The target is a DKNYY family protein from Sphingobacteriaceae.

Target sequence: MKKNIGILILVLFIFACEQKSLEFEKLEQFSKIDTIPDNGKPYYYKKDIYIVKNYKDNLQNERTVDSFAYKNRAEDLGRYAGYKIVLYKHSYATNVENLKKNPKDFDNYTFINDMIYIYDWGGGKWSGKMKFKGRETVEAQPMIRED

Starting binder sequence: SEELRRRIDLLIQMVLDLARSFASDLREAAKEKDPEKRREKIKAVGNLLLRKIAAAMIKTDVPGARAKVRQEGNSLVIYLYQSDGKPRLKKKIP

Predicted starting complex, target first:
């Protein structure tokens, strides 16, 4: 019993040590603030774009990304009429060097399979989260009931 | 509000174009004779459609825009609306 428990603990520890932590890289070139004039009053829109390395679709990683988005959300959300955090998993297409080769538009159509989360605020208020799982998209309305 | 209205109109147009583009894929999925396989094929079409709608929402930068795609039998229904609940589009496909 004690020898088998020790082996089990060691095996669990080895698996834990082989899991890489998530790494977040902000794409400053594509993270922008836009100003929309409306009746002489400016409205501000902000989008923060991140690449997530070592991402695997599991509950612990989702909790980590949720915590990251909350912690790194823009200061003074009330300033923005619209604010999004958009995250992509790292891939050949979503690394910095490939994006520099195609700088014209950050074409979300090209990277659609690498999109993993969108966090959205409108007028400083939480609007919703979308989660993408492999080739499937799960409509994630964790703050909002089905309407 | 002129620029915001232009972005909203562009988003609606892009979503309508996506709806048109996906109609044939949906018709093909609906041809599956096994009901369980048919439901899964239609769900897969709907999931990809929602991903492309999300890409359009990001590209147009419409504040507070939200979307759903619901399966209704052999059809998909796109809902585009604002965070305050204001509807922008309801489109059934095929």
């Amino acid at each position: 019993m004690k020898k088998n428990i020790g082996i089990l603990i060691l095996v669990l520890f080895i698996f834990a040590c082989e899991q890489k932590s998530l790494e977040f890289e902000k794409l400053e070139q594509f993270s922008k603030i836009d100003t929309i004039p409306d009746n002489g009053k400016p409205y501000y829109y902000k989008k923060d774009i991140y690449i997530v390395k070592n991402y695997k679709d599991n509950l612990q990683n989702e909790r980590t990304v949720d915590s990251f988005a909350y912690k790194n959300r823009a200061e003074d959300l009330g300033r923005y009429a619209g604010y999004k955090i958009v995250l992509y998993k790292h891939s050949y297409a979503t690394n910095v060097e490939n994006l520099k080769k195609n700088p014209k538009d950050f074409d979300n159509y090209t990277f659609i399979n690498d999109m993993i989360y969108i966090y959205d605020w409108g007028g400083g208020k939480w609007s919703g989260k979308m989660k993408f799982k492999g080739r499937e998209t799960v409509e994630a309305q964790p703050m909002i009931r089905e309407d | 509000s002129e620029e915001l209205r232009r972005r909203i109109d562009l988003l609606i147009q892009m979503v309508l174009d996506l709806a048109r583009s996906f109609a044939s894929d949906l018709r093909e999925a609906a041809k599956e004779k096994d009901p369980e396989k048919r439901r899964e094929k239609i769900k897969a079409v709907g999931n990809l459609l929602l991903r492309k709608i999300a890409a359009a929402m990001i590209k147009t930068d419409v504040p507070g825009a939200r979307a759903k795609v619901r399966q209704e039998g052999n059809s998909l229904v796109i809902y585009l609306y604002q965070s305050d609940g204001k509807p922008r589009l309801k489109k059934k496909i095929p």

All structures and binding outcomes here are computed predictions, not measurements.

## Mutant 1

Binder I58, in helix 2, packs against target K47, V86, N108, M115 and I118, while A67 in strand 1 has no steady contact. What follows from I58M with A67V?

Predicted binding is greatly reduced, and no reliable pose emerges. Methionine may fit the largely hydrophobic patch less well than branched isoleucine, but either substitution could be responsible.

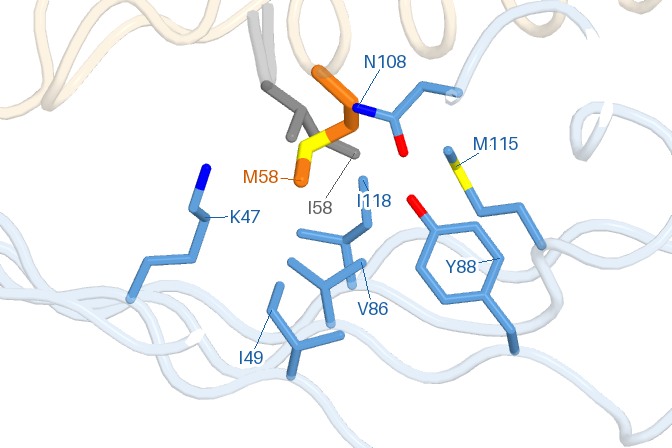
I58M near target K47, V86, M115 and I118, with the old side chain gray, the new one orange and target residues blue. Here and below, any dashes link polar atoms that lie close in one sampled model; the discussion ignores those that don't recur across predictions.

## Mutant 2

Binder A55 rests against target N108, and loop residue D61 lies against target Y45, forming a salt bridge with K47 near the like-charged D34. How do A55G and D61E fare?

The mutant is far inferior by the score, with an uncertain placement. Glycine may loosen helix 2, or the longer glutamate may misplace the charge.

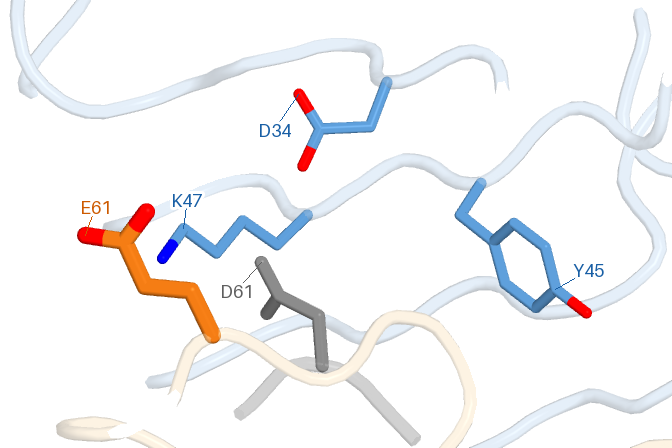
D61E with target D34, Y45 and K47.

## Mutant 3

What if A55Q alone replaces the binder's small contact with target N108?

Predicted binding is reduced. No dependable pose results, so crowding by glutamine in this parent is only a possibility.

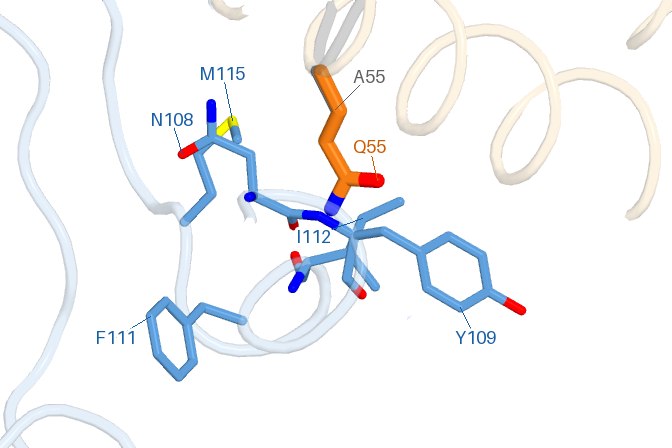
A55Q laid onto the parent's pose, near target N108, Y109, I112 and M115.

## Mutant 4

The binder's terminal S1 only grazes target D38. What does S1F do?

This mutant is inferior by the score and lacks a trustworthy pose. An aromatic ring may be a poorer neighbor for aspartate than a hydroxyl is.

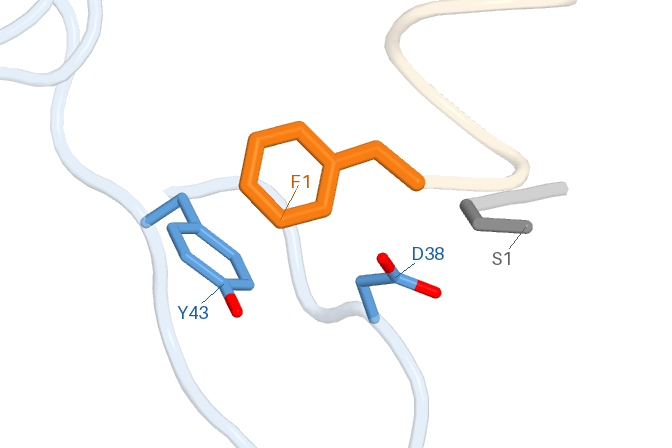
S1F with target D38 and Y43.

## Mutant 5

From helix 2, binder R51 hydrogen-bonds to the backbone of target I112, M115 and G134 and packs against I112 and F132. Can R51N do the same job?

Predicted binding drops sharply, leaving no credible pose. Asparagine probably lacks the reach and the many hydrogen-bond donors that arginine offers backbone carbonyls.

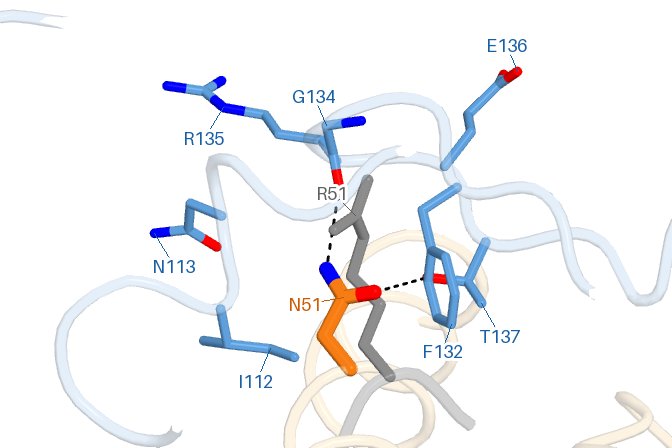
R51N near target I112, F132 and G134.

## Mutant 6

Binder K59, in helix 2, just brushes target N108. What comes of K59N?

Predicted binding is improved, and this mutant becomes the parent. N59 hydrogen-bonds to target N108, and binder N47 gains a bond to the backbone of target G134. A short amide probably meets this polar neighbor more readily than a long, flexible lysine.

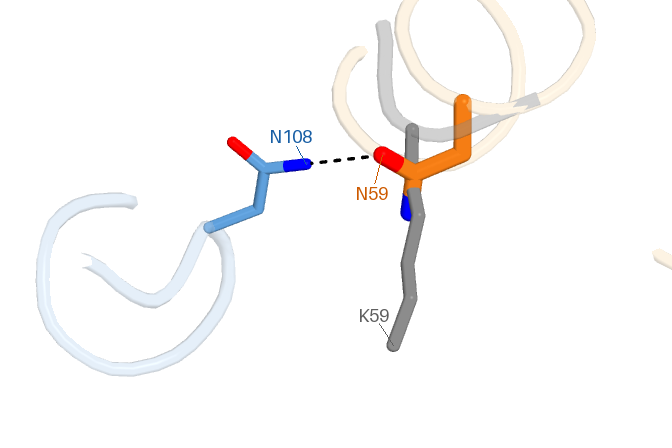
K59N with target N108.

## Mutant 7

Binder R51 now bonds to the backbone of target I112 and M115, while K68 in strand 1 forms a salt bridge with target E139. How do R51Q and K68Y compare?

They are far inferior by the score. Q51 still packs against target I112 and F132 but loses the backbone bonds, and Y68 finds no steady partner. The pose shifts, and a new salt bridge from binder R66 to target D120 apparently cannot compensate. Either lost positive side chain could matter.

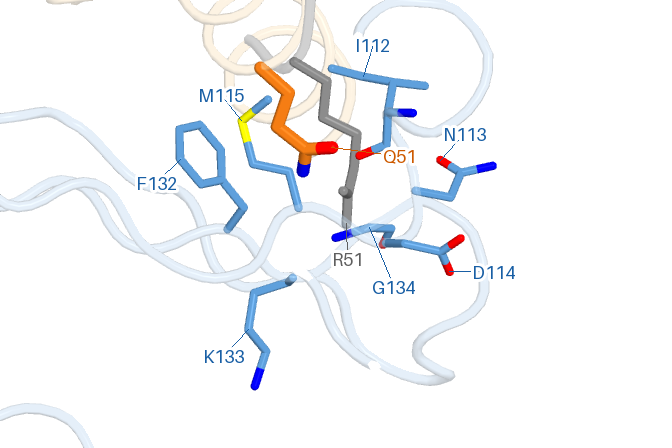
R51Q near target I112, M115 and F132.

## Mutant 8

Binder N47, in helix 2, bonds to the backbone of target G134, and K68 pairs with target E139. What happens with N47V and K68Y?

A large reduction in predicted binding follows, with no convincing pose. Valine's side chain cannot hydrogen-bond and tyrosine cannot form the salt bridge, so both are suspects.

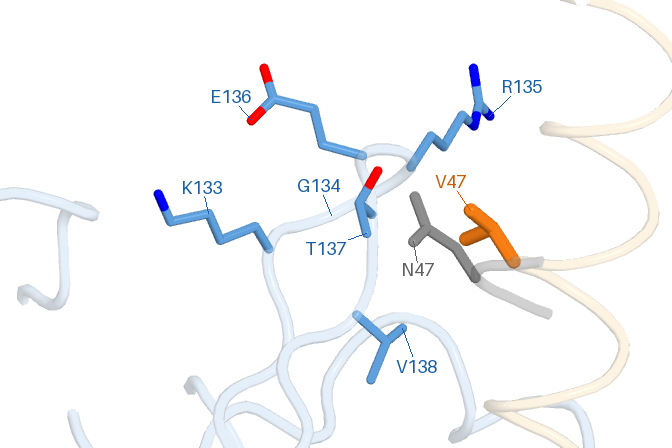
N47V near target G134, R135 and E136.

## Mutant 9

Binder E3, in helix 1, lies along target I36, P37 and D38, bonding to D38 through its own backbone. V69 in strand 1 has no steady contact. What do E3M and V69W bring?

Predicted binding is reduced. M3 loses the P37 contact and the hydrogen bond, W69 finds no partner, and binder N47 loses its bond to target G134. Lost polar contacts may contribute, as may tryptophan's bulk within the binder.

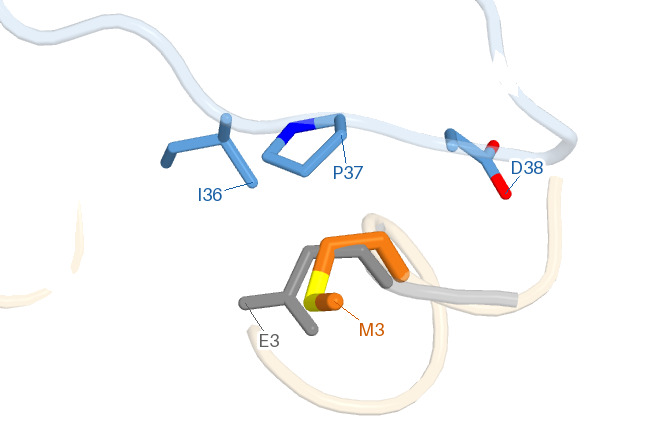
E3M with target I36, P37 and D38.

## Mutant 10

Binder R7, in helix 1, packs against target I36, and Y81 in strand 2 skims target E139. How does R7Y with Y81N perform?

By the score, it is inferior. Y7 still meets I36, and N81 has no steady partner. These small contact changes do not explain the result.

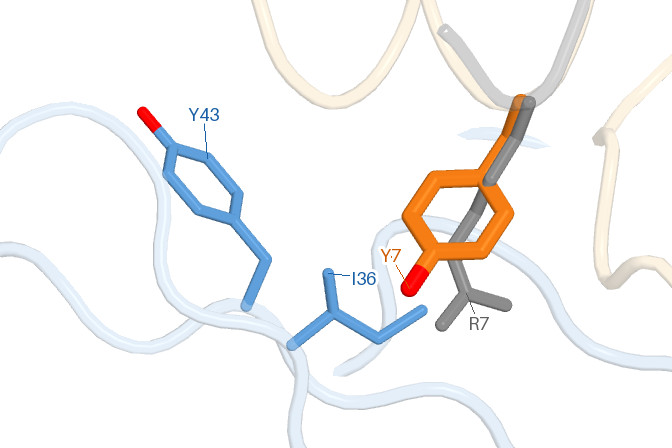
R7Y with target I36 and Y43.

## Mutant 11

Binder A44, in helix 2, makes no steady target contact. Does A44R change anything?

Predicted binding is essentially unchanged, and the parent is kept. R44 only grazes target V138, suggesting that it lies outside the working interface.

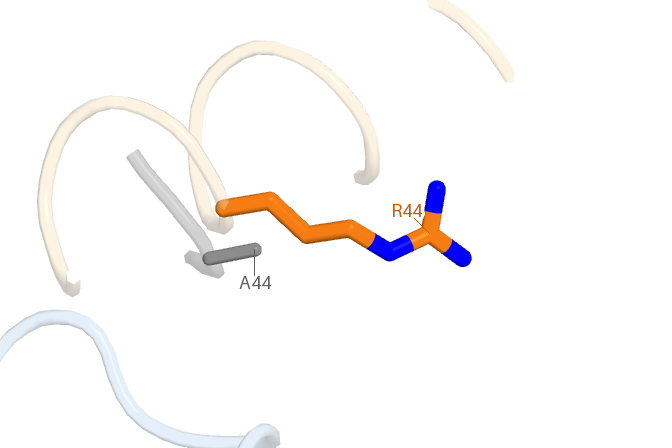
A44R, with no target residue close enough to draw.

## Mutant 12

In helix 2, binder N47 bonds to the backbone of target G134, and M57 packs against target M130. What results from N47V with M57I?

The mutant is far inferior by the score, and its pose is unresolved. Both mutants carrying V47 fare badly, which hints that a polar side chain belongs here, though neither isolates it.

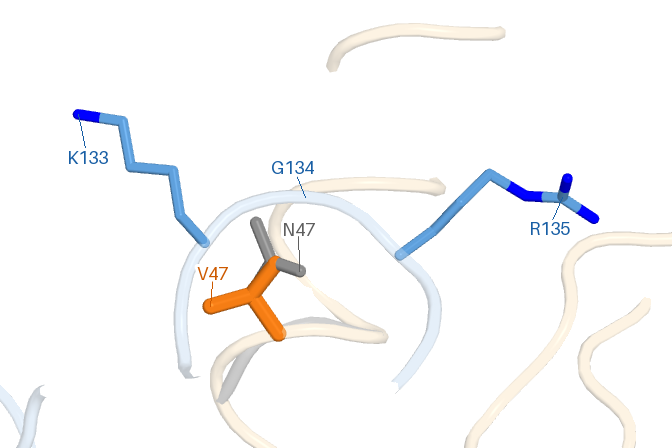
N47V laid onto the parent's pose, with target K133, G134 and R135.

## Mutant 13

Also in helix 2, binder K43 contacts target R135, and L48 contacts target I112. What is the effect of K43H and L48F?

Predicted binding is much reduced, with no reliable placement. Two rigid rings may fit poorly where flexible chains lay, but their effects cannot be separated.

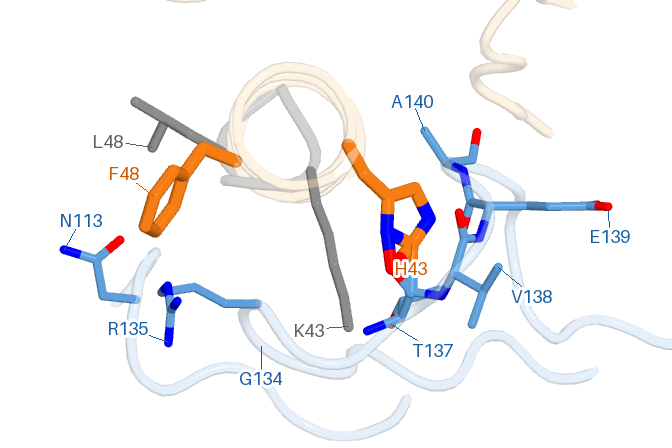
K43H and L48F near target N113, G134, R135 and V138.

## Mutant 14

Binder E3 touches target I36, P37 and D38, with a backbone bond to the last. How does E3P fare?

It is inferior by the score. P3 retains only the I36 contact, although binder S1 now packs against target D38. Proline has no backbone NH to donate, which may explain the lost bond; M3 also lost it, so the side chain may matter too.

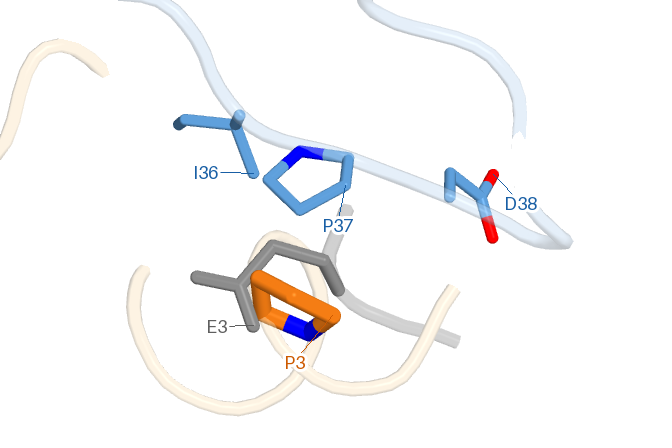
E3P with target I36, P37 and D38.

## Mutant 15

Binder A55 packs against target N108, while R66 in strand 1 lightly touches target S127, G128, M130 and E139. What do A55Q and R66W do together?

Predicted binding is greatly improved, making this the new parent. The pose shifts. Q55 hydrogen-bonds to target Y88 and the backbone of F106, and packs against Y109, I112 and M115. W66 lies across target I118, D120, G128, K129 and M130, where its broad ring plausibly covers more nonpolar surface than arginine did.

A55Q was unfavorable alone in the starting design, so its fit may depend on W66, N59 or the shifted pose. Neither new substitution can be given sole credit.

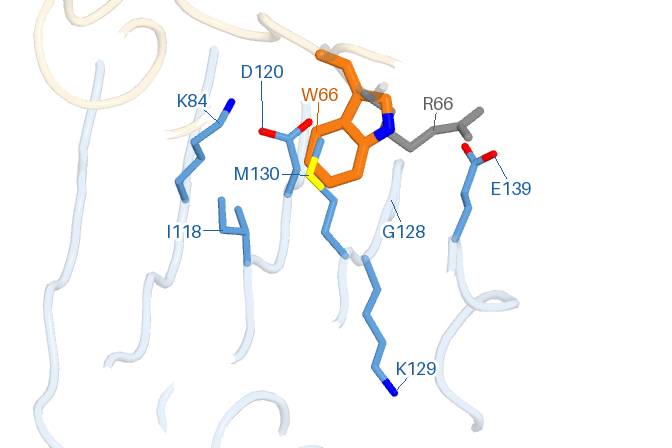
R66W near target I118, D120, G128, K129 and M130.

## Mutant 16

Binder A56, in helix 2, makes glancing contact with target Y109. What does A56F produce?

Predicted binding falls steeply. F56 gains no better hold on Y109, while binder S1, E3 and L50 lose contact with target Y43, P37 and T137, respectively. The ring may disturb the binder's own packing, but the contacts leave the cause unclear.

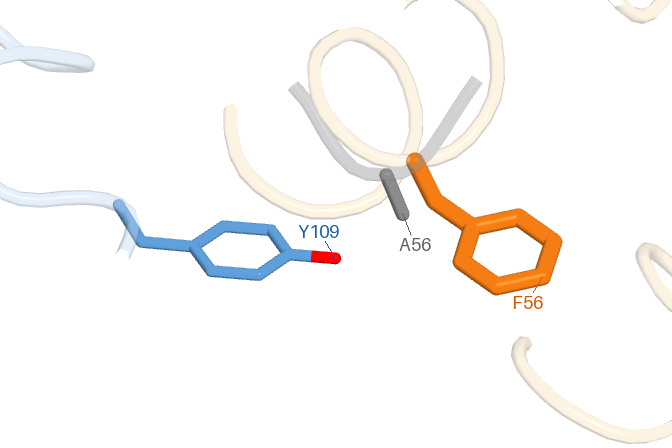
A56F with target Y109.

## Mutant 17

Binder K43 now forms a salt bridge with target E136, and A56 brushes target Y109. What about K43V with A56G?

The pair is far inferior by the score. V43 trades the salt bridge for contact with target V138, and G56 still only brushes Y109. Helix 2 gains contacts elsewhere, but the binder's N-terminus loses some. The missing charge, a helix loosened by glycine, or both could be responsible.

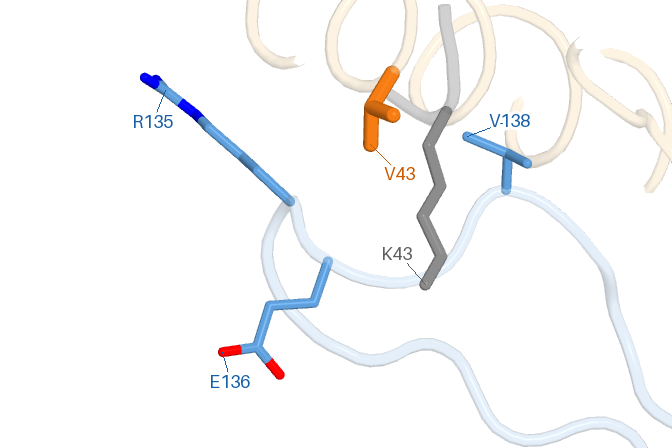
K43V with target R135, E136 and V138.

## What the predictions favor

The best design is mutant 15, which carries A55Q, K59N and R66W and is far superior to the start by the score.

Final binder sequence: SEELRRRIDLLIQMVLDLARSFASDLREAAKEKDPEKRREKIKAVGNLLLRKIAQAMINTDVPGAWAKVRQEGNSLVIYLYQSDGKPRLKKKIP

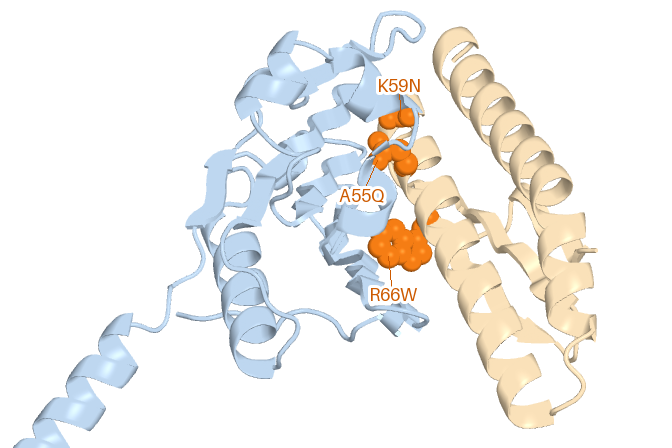
The final complex, with the target pale blue, the binder pale orange and the substituted side chains as orange spheres.

The predictions favor a helix 2 that combines hydrophobic packing with well-placed polar groups. The clearest requirement is arginine at binder position 51, bonding to the backbone of target I112 and M115. Asparagine suits position 59, where it bonds to the backbone of target D107 in the final pose. Glutamine at 55, reaching target Y88 and F106, is favored in combination with tryptophan at 66, which covers target I118 and M130.

Less directly, the results support keeping binder I58 against target V86 and F106, and a polar residue at 47. Complementary charges line the edges: binder D61 with target K32 and K47, K43 with E136, and K68 with E139. Binder S1 and E3 hold the target's I36 to D38 segment.

The changes to avoid are shortening R51, placing phenylalanine at 1 or 56, and placing proline at 3. Glycine in helix 2 and the loss of salt bridges also look unfavorable, though they appear only in double mutants.